An isoleucine sits in a loop of the target, a DUF1540 domain-containing protein from unclassified Candidatus Epulonipiscium, its branched hydrocarbon side chain flanked in sequence by glycine and asparagine. The binder is a nanobody of 122 residues.

Target sequence: MPRLICNVDTCGHHYDSLCGLNSIGITGSSATTDSETKCSNFITYAGASNSMTGGSLNLDVQCQAVNCTHNERQKCQADFISIAGINAFTESDTECSGFCPK

Starting nanobody: QVQLVESGGGLVQAGGSLRLSCAASGSDFKILEMGWYRQAPGKQRELVAVINDLGYTYYADSVEGRSTISSDNAKNTVYLQLSSLKPEDTAVYYCNAKAASYYNYAFHYRYWGQGTQVTVSS

Computed backbone of the complex, before any changes:
């Protein structure tokens, strides 16, 4: 399970550069660059009073980007990844900055 | 356009220390994250340490406890202090930055330095 830094501060799951989820999905099965990957769990608002408490340091990452050297059977085996997306409004504005093409 | 210039590499005895520096220059960009990678002969490039623009850090297990990454945002410079160096730390160390253009935040760019050699002799 990679260590995650999330730089998408507009995401409802974002908390202090962490993600409040226990697992995330990365899409981009045809990706050849990190800009062609996306975090599929991006949302603009996580709801009311919860639950941005206690973001996870390590996450389970399901990854469709098969051209990434860290992808093993659609799971990310990297020790570290980060998610980028300054001022993201949709998941299409996000990317996995840990993408490493074969 | 961002350019990364590394310095501080060299030959050092085992148990010694080095401080690597990486200065970012260019116009109209926001640095989101900077870090260090290394590649030893015959091995894959590996992440060493990362710091983001909020000061959050990550260290690879191989250097945890004997390295410190820090930044000077006024100079757009990141530093990697390595101590208790081992022959296994011998590699070319590359600076890396992820940046966004102030003109179009939808585009993020990754930049690499030229690399600086670190050689640790026993």
């Amino acid at each position: 399970m990679p260590r995650l830094i999330c730089n998408v501060d507009t995401c409802g799951h974002h908390y202090d550069s962490l993600c409040g989820l226990n697992s995330i999905g990365i899409t981009g099965s045809s990706a050849t660059t990190d800009s062609e990957t996306k975090c599929s769990n991006f949302i603009t608002y996580a709801g009311a009073s919860n639950s941005m408490t206690g973001g996870s340091l390590n996450l389970d990452v399901q990854c469709q980007a098969v051209n990434c050297t860290h992808n093993e059977r659609q799971k990310c085996q990297a020790d570290f990844i980060s998610i980028a997306g300054i001022n993201a409004f949709t998941e299409s504005d996000t990317e996995c900055s840990g993408f490493c093409p074969k | 356009q961002v350019q990364l210039v590394e310095s501080g590499g060299g030959l050092v005895q085992a148990g010694g220390s080095l401080r690597l520096s990486c200065a970012a220059s260019g116009s109209d960009f926001k640095i989101l994250e900077m870090g260090w990678y290394r590649q030893a002969p015959g091995k894959q490039r590996e992440l060493v340490a990362v710091i983001n623009d909020l000061g959050y850090t990550y260290y690879a297990d191989s250097v945890e406890g004997r390295s410190t990454i820090s930044s000077d945002n006024a100079k757009n410079t990141v530093y990697l202090q390595l101590s208790s160096l081992k022959p296994e730390d011998t590699a070319v160390y590359y600076c890396n930055a992820k940046a966004a253009s102030y003109y179009n935040y939808a585009f993020h760019y990754r930049y690499w330095g030229q690399g600086t050699q670190v050689t640790v002799s026993s």

Both chains are numbered sequentially, without an antibody numbering scheme. Every structure and every effect on binding here is a computational prediction, not a measurement. Each variant is built on the current lead, the best design so far. That is initially the starting nanobody, which has no reliably modelled position on the target.

Variant Leu32Tyr with Leu54Met has a far higher predicted affinity than the starting design. A defined pose emerges: Tyr32 in CDR1 lies against target Asn7, Ala84 and the loop isoleucine, Ile86, while Met54 in CDR2 only grazes target Ser17. The broad aromatic ring plausibly covers this patch better than leucine, although the two swaps cannot be separated. Both carry forward.

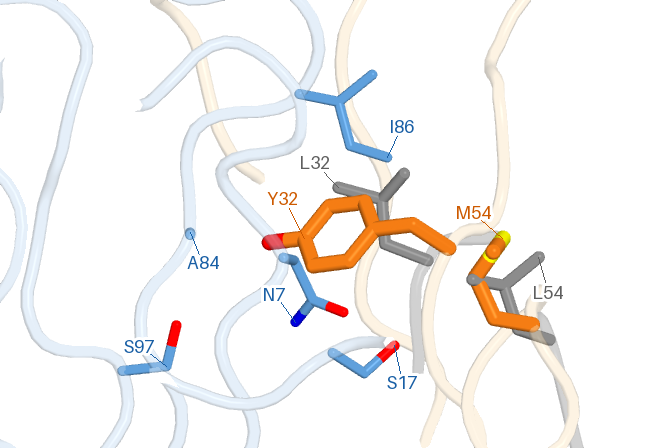
Leu32Tyr and Leu54Met, with old side chains gray, new ones orange, and target Asn7, Ser17, Ala84, Ile86 and Ser97 blue. In every panel, a dashed line is a polar contact in that particular model; some don't hold up in repeat predictions, and the text doesn't count them.

When Tyr56Trp and Arg110Leu are introduced into the current lead, predicted binding declines sharply, and no dependable pose remains. In the lead, Tyr56 of CDR2 hydrogen-bonds to target Arg3 and nestles against Ile5, Ser17 and Leu18. Arg110 of CDR3 forms a salt bridge with target Asp34 and a hydrogen bond to the Ser97 backbone. Tryptophan is bulkier than tyrosine and lacks its hydroxyl, and leucine can make neither of arginine's bonds, but their shares of the loss are unknown. The lead stays.

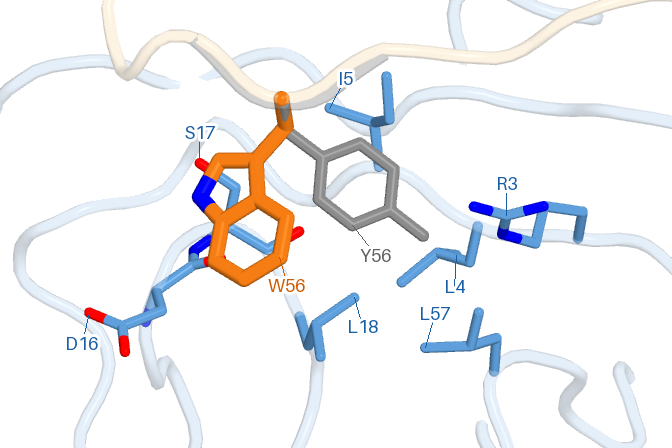
Tyr56Trp laid onto the earlier pose, near target Arg3, Ile5, Ser17 and Leu18.

The complex with the binder bearing Lys30Ser is predicted to be much looser than with the current lead. Lys30 in CDR1 rests against target Ile86, and with serine the nanobody's placement becomes uncertain. In this background, the pose may depend on the hydrocarbon stretch of lysine meeting the isoleucine. The swap is dropped.

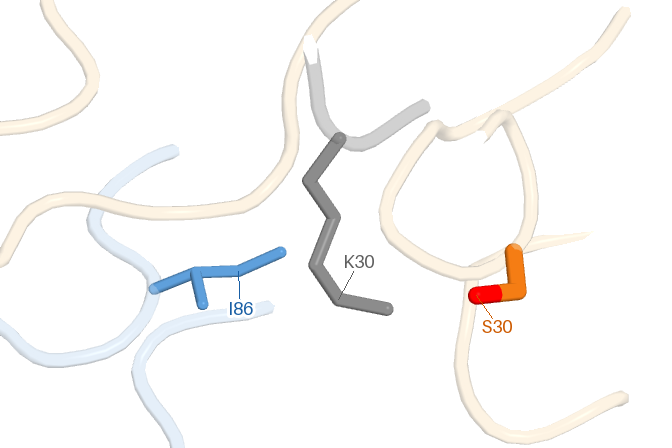
Lys30Ser laid onto the earlier pose, beside target Ile86.

Variant Asp53Ser has a higher predicted affinity and becomes the current lead. Either residue at this CDR2 position only brushes target Ile86. The gains appear elsewhere, as binder Met54 reaches target Asn7 and binder Tyr105 hydrogen-bonds to target Asn87. The benefit therefore seems indirect, perhaps a small settling of the loops.

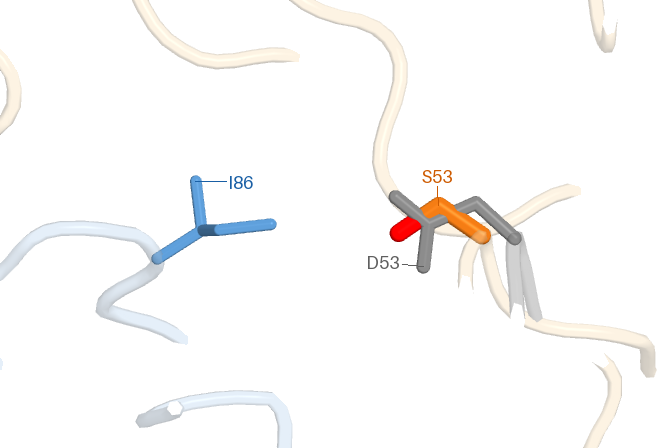
Asp53Ser beside target Ile86.

When Tyr32Phe, Tyr105Ala and Arg110Asp are introduced together, predicted binding improves. Phe32 keeps the ring's contacts with target Asn7, Ala84 and Ile86. In CDR3, Ala105 gives up the bond to target Asn87 and touches Asp93, while Asp110 replaces the salt bridge to target Asp34 with a nearby like charge. Binder His108 gains a hydrogen bond to target Glu95, and binder Lys98 loses one to target Ser82. These contacts do not readily explain the gain, but the salt bridge is evidently dispensable here. All three swaps carry forward.

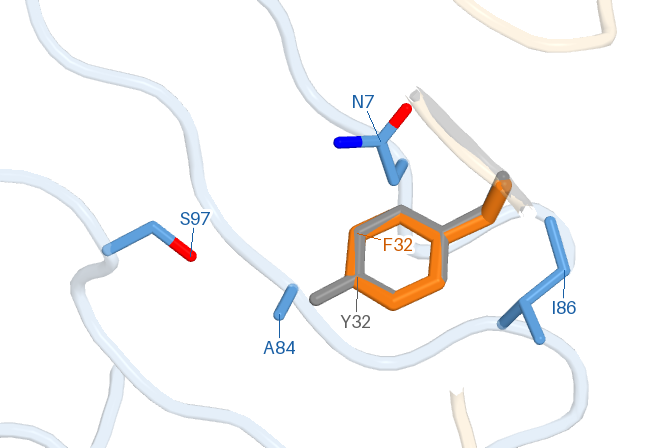
Tyr32Phe with target Asn7, Ala84, Ile86 and Ser97.

The complex with the binder bearing Lys30Ser and Phe32Tyr is predicted to be tighter, making this the current lead. The pose shifts, and both CDR1 positions leave target Ile86 without finding another steady partner. Binder Ile31 now leans on that isoleucine, while Ala100 and Ser101 of CDR3 hydrogen-bond to its backbone. Ser30 alongside Tyr32 fared badly before positions 53, 105 and 110 changed, which shows how strongly a swap can depend on its background.

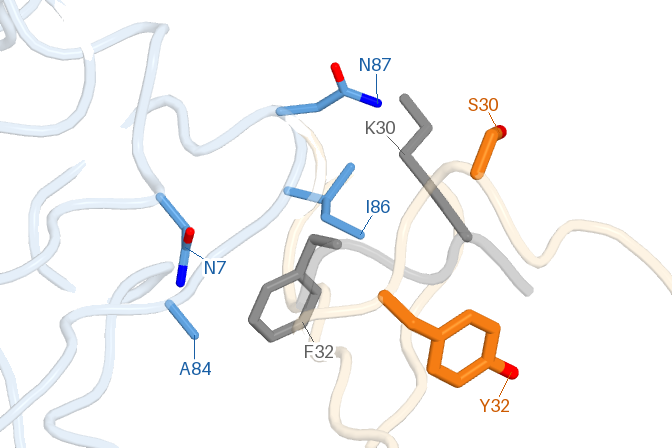
Phe32Tyr and Lys30Ser with target Asn7, Ala84, Ile86 and Asn87.

Variant Val50Ile with Tyr103Met has a far lower predicted affinity than the current lead and is discarded. Position 50 in CDR2 touches target Phe80 with either side chain. In CDR3, Tyr103 lies against target Phe89 and Asp93, whereas methionine meets Asn87 instead. Binder Ser101 loses its bond to target Ile86, and binder Tyr102 loses packing against target Ser35 and Glu95. Either swap could be unsettling this stretch of CDR3.

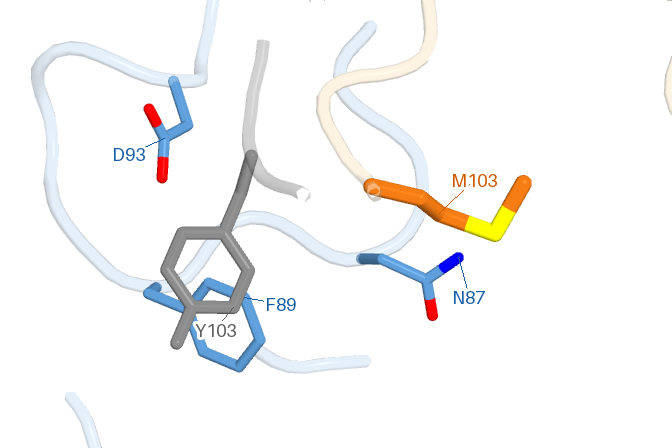
Tyr103Met with target Asn87, Phe89 and Asp93.

When Ser53Asp, Met54Leu and Tyr109Asp are introduced, predicted binding falls steeply. Met54 contacts target Asn7 and His14, but branched leucine merely skims Ser17. The nanobody shifts, and its Ala100 and Ser101 lose their bonds to the target Ile86 backbone. Positions 53 and 109 have no lasting target contact before or after, though added negative charge may be unwelcome near a site rich in acidic residues. None of the swaps is kept.

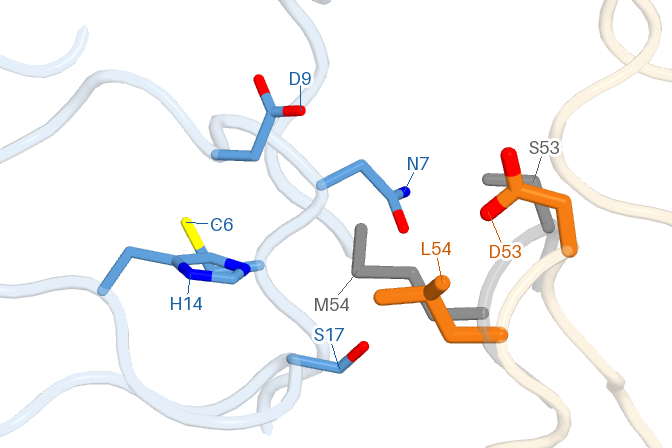
Met54Leu and Ser53Asp with target Asn7, Asp9, His14 and Ser17.

The complex with the binder bearing Tyr58Phe and Tyr102Pro is expected to be far looser, so the current lead stands. Phe58 in CDR2 preserves contact with target Arg3 and Phe80. Tyr102 lies against target Ser35, Asp93 and Glu95 and hydrogen-bonds to the glutamate, while proline touches Asn87, Ala88 and Asp93 without that bond. Binder Ile31 and Tyr103 also lose contacts. Proline, which constrains the backbone, is the likelier cause, though it is not tested alone.

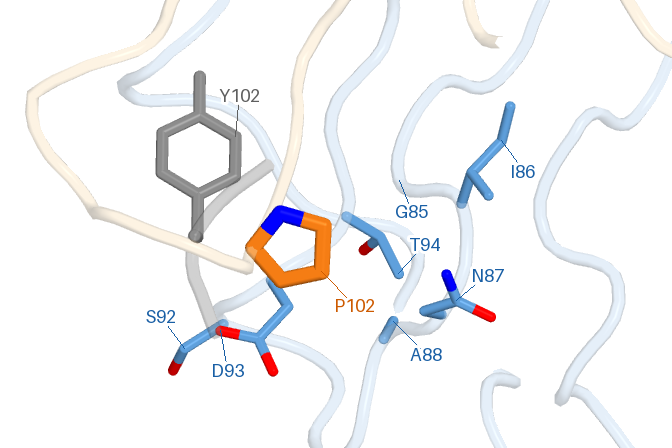
Tyr102Pro with target Ile86, Asn87, Ala88 and Asp93.

Variant Tyr103Thr has a predicted affinity similar to that of the current lead, which is retained. Threonine still touches target Asp93 but no longer reaches Phe89, and binder Met54 slips off target His14. A large ring at position 103 thus appears unnecessary.

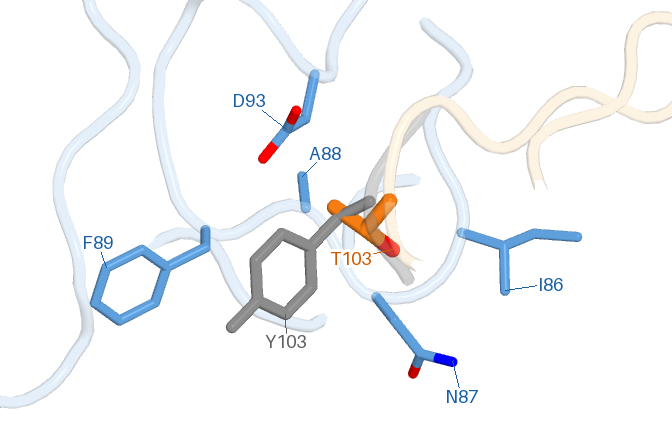
Tyr103Thr with target Asn87, Phe89 and Asp93.

When Asn52Tyr, Tyr102His and Tyr103Asn are introduced, predicted binding declines greatly, leaving no trustworthy pose. In the lead, Asn52 of CDR2 sits against target Ile5 and hydrogen-bonds to Asn7 and Ser17. Tyrosine may be too large for that polar niche, and the other swaps simultaneously replace both CDR3 tyrosines that meet target Asp93. The loss cannot be assigned to one change, and all are dropped.

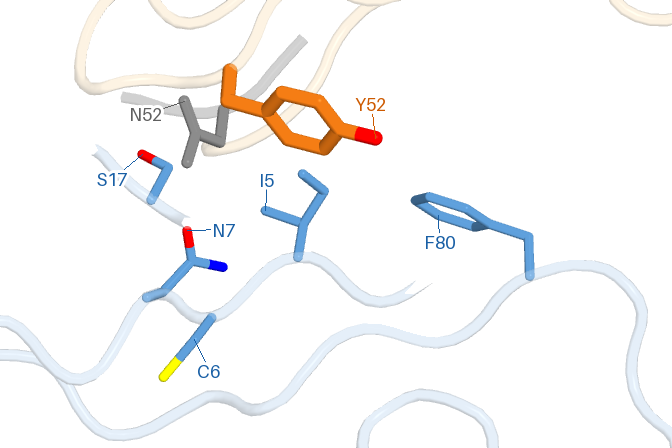
Asn52Tyr with target Ile5, Asn7, Ser17 and Phe80.

The complex with the binder bearing Glu33Thr is predicted to be much looser than with the current lead. Glu33 in CDR1 hydrogen-bonds to target Asn7 and Ser82, and with threonine the nanobody has no well-defined placement. As the only swap, it accounts for the loss, probably because a short hydroxyl side chain cannot span the partners that glutamate's carboxylate reaches. Glutamate stays.

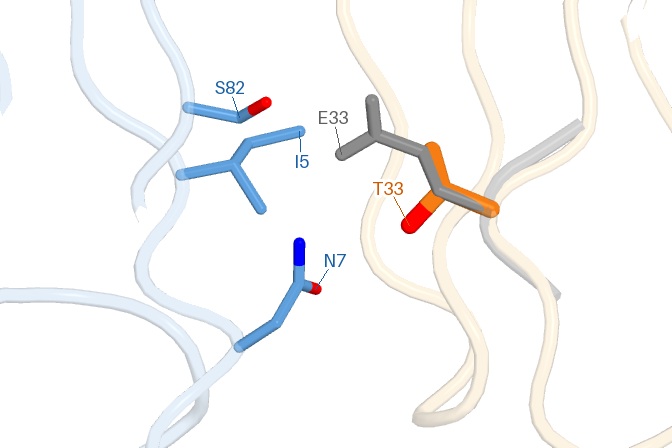
Glu33Thr laid onto the earlier pose, with target Ile5, Asn7 and Ser82.

Variant Tyr56Phe with Ser101Arg and Tyr102Glu has a far lower predicted affinity and is set aside. Phe56 still contacts target Ile5, Ser17 and Leu18 and adds Leu57, but loses the hydrogen bond to Arg3. In the altered pose, Arg101 and Glu102 find no stable partners, and the backbone bond from binder Ala100 to target Ile86 disappears. Repulsion between Glu102 and target Asp93 and Glu95 may contribute.

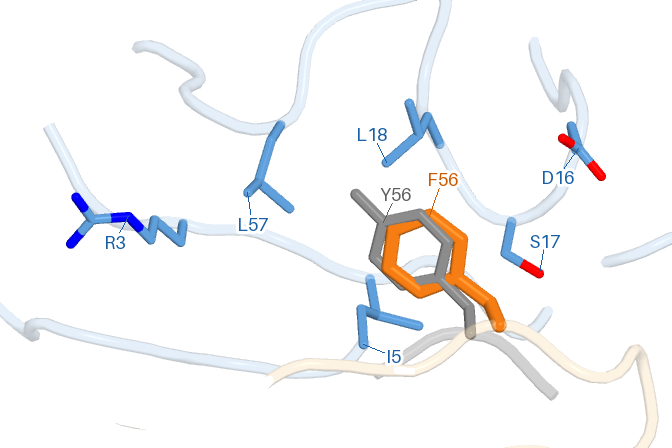
Tyr56Phe with target Arg3, Ile5, Ser17, Leu18 and Leu57.

When Tyr103Phe is introduced, predicted binding holds steady, and the current lead is unchanged. Phenylalanine keeps the contacts with target Phe89 and Asp93 and adds Asn87. Together with the threonine result, this suggests that the position tolerates quite different side chains and that an extra contact need not bring a gain.

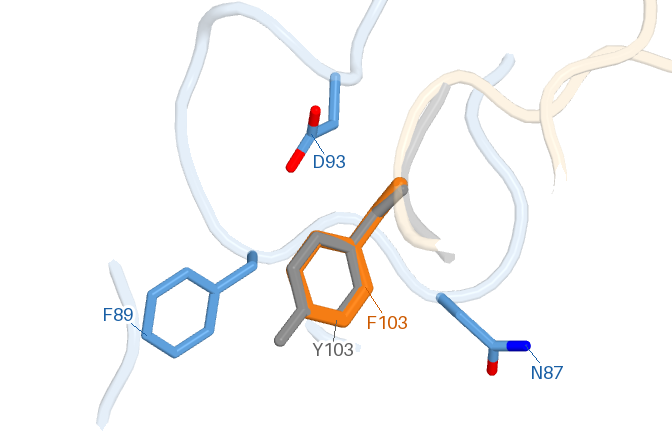
Tyr103Phe with target Asn87, Phe89 and Asp93.

The complex with the binder bearing Tyr102Leu and His108Ala is computed to be far looser. In the lead, both CDR3 residues hydrogen-bond to target Glu95, and His108 also bonds to Asp34. Their nonpolar replacements make no persistent contact, the pose moves, and binder Ile31 and Phe107 come away from target Ile86. The acidic patch seems to need hydrogen-bond donors, although the two effects are not separated. Neither swap is kept.

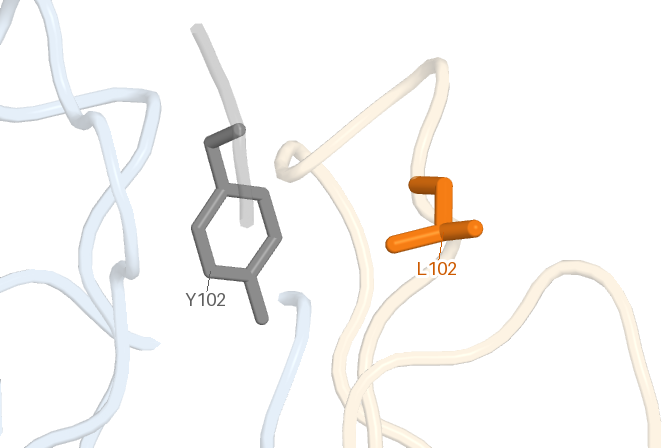
Tyr102Leu with the old binder laid onto the new pose and no target residue near enough to draw.

Variant Tyr58Asn with Tyr102Asp has a far lower predicted affinity than the current lead and cannot be placed reliably. Asparagine removes the ring that covers target Arg3 and Phe80, while aspartate would bring a negative charge toward target Asp93 and Glu95. Either could explain the loss, and the lead stays.

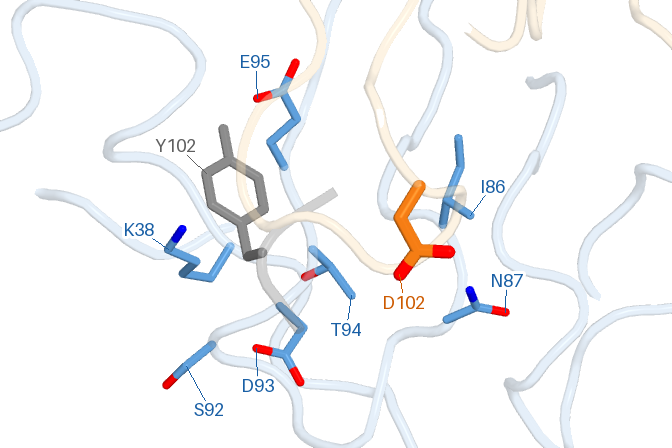
Tyr102Asp laid onto the earlier pose, with target Lys38, Asn87, Asp93 and Glu95.

The best design overall is the lead formed when Lys30Ser and Phe32Tyr enter together. It differs from the start by Lys30Ser, Leu32Tyr, Asp53Ser, Leu54Met, Tyr105Ala and Arg110Asp, and it has far better predicted binding and a confidently modelled interface.

Final nanobody: QVQLVESGGGLVQAGGSLRLSCAASGSDFSIYEMGWYRQAPGKQRELVAVINSMGYTYYADSVEGRSTISSDNAKNTVYLQLSSLKPEDTAVYYCNAKAASYYNAAFHYDYWGQGTQVTVSS

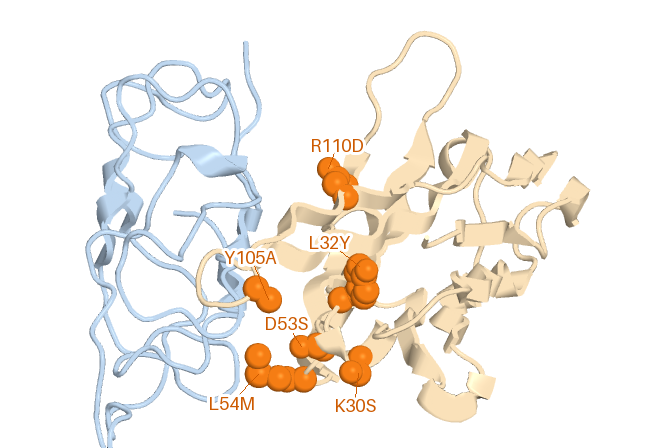
The whole final complex, with the target pale blue, the binder pale orange, and side chains that differ from the start as orange spheres.

The predictions favor a binder that holds target Ile86 in two ways, with hydrophobic Ile31 and Phe107 packed against it and Ala100 and Ser101 bonded to its backbone. Around target Asn7, they favor the reach of binder Glu33, the compact amide of Asn52 and the flexible chain of Met54, with the clearest evidence for Glu33. The target surface spanning Arg3, Ile5, Leu18 and Phe80 suits the binder's aromatic Tyr56 and Tyr58, supported by Val50 and framework Leu47. The acidic patch of target Asp34, Asp93 and Glu95 suits rings that donate hydrogen bonds, as binder Tyr102 and His108 can. Position 103 is more permissive, accepting tyrosine, phenylalanine or threonine.

The predictions argue against shortening Glu33 to threonine and, on the evidence of combined swaps only, against extra bulk at binder positions 52 and 56 or an acidic, aliphatic or proline residue in place of Tyr102.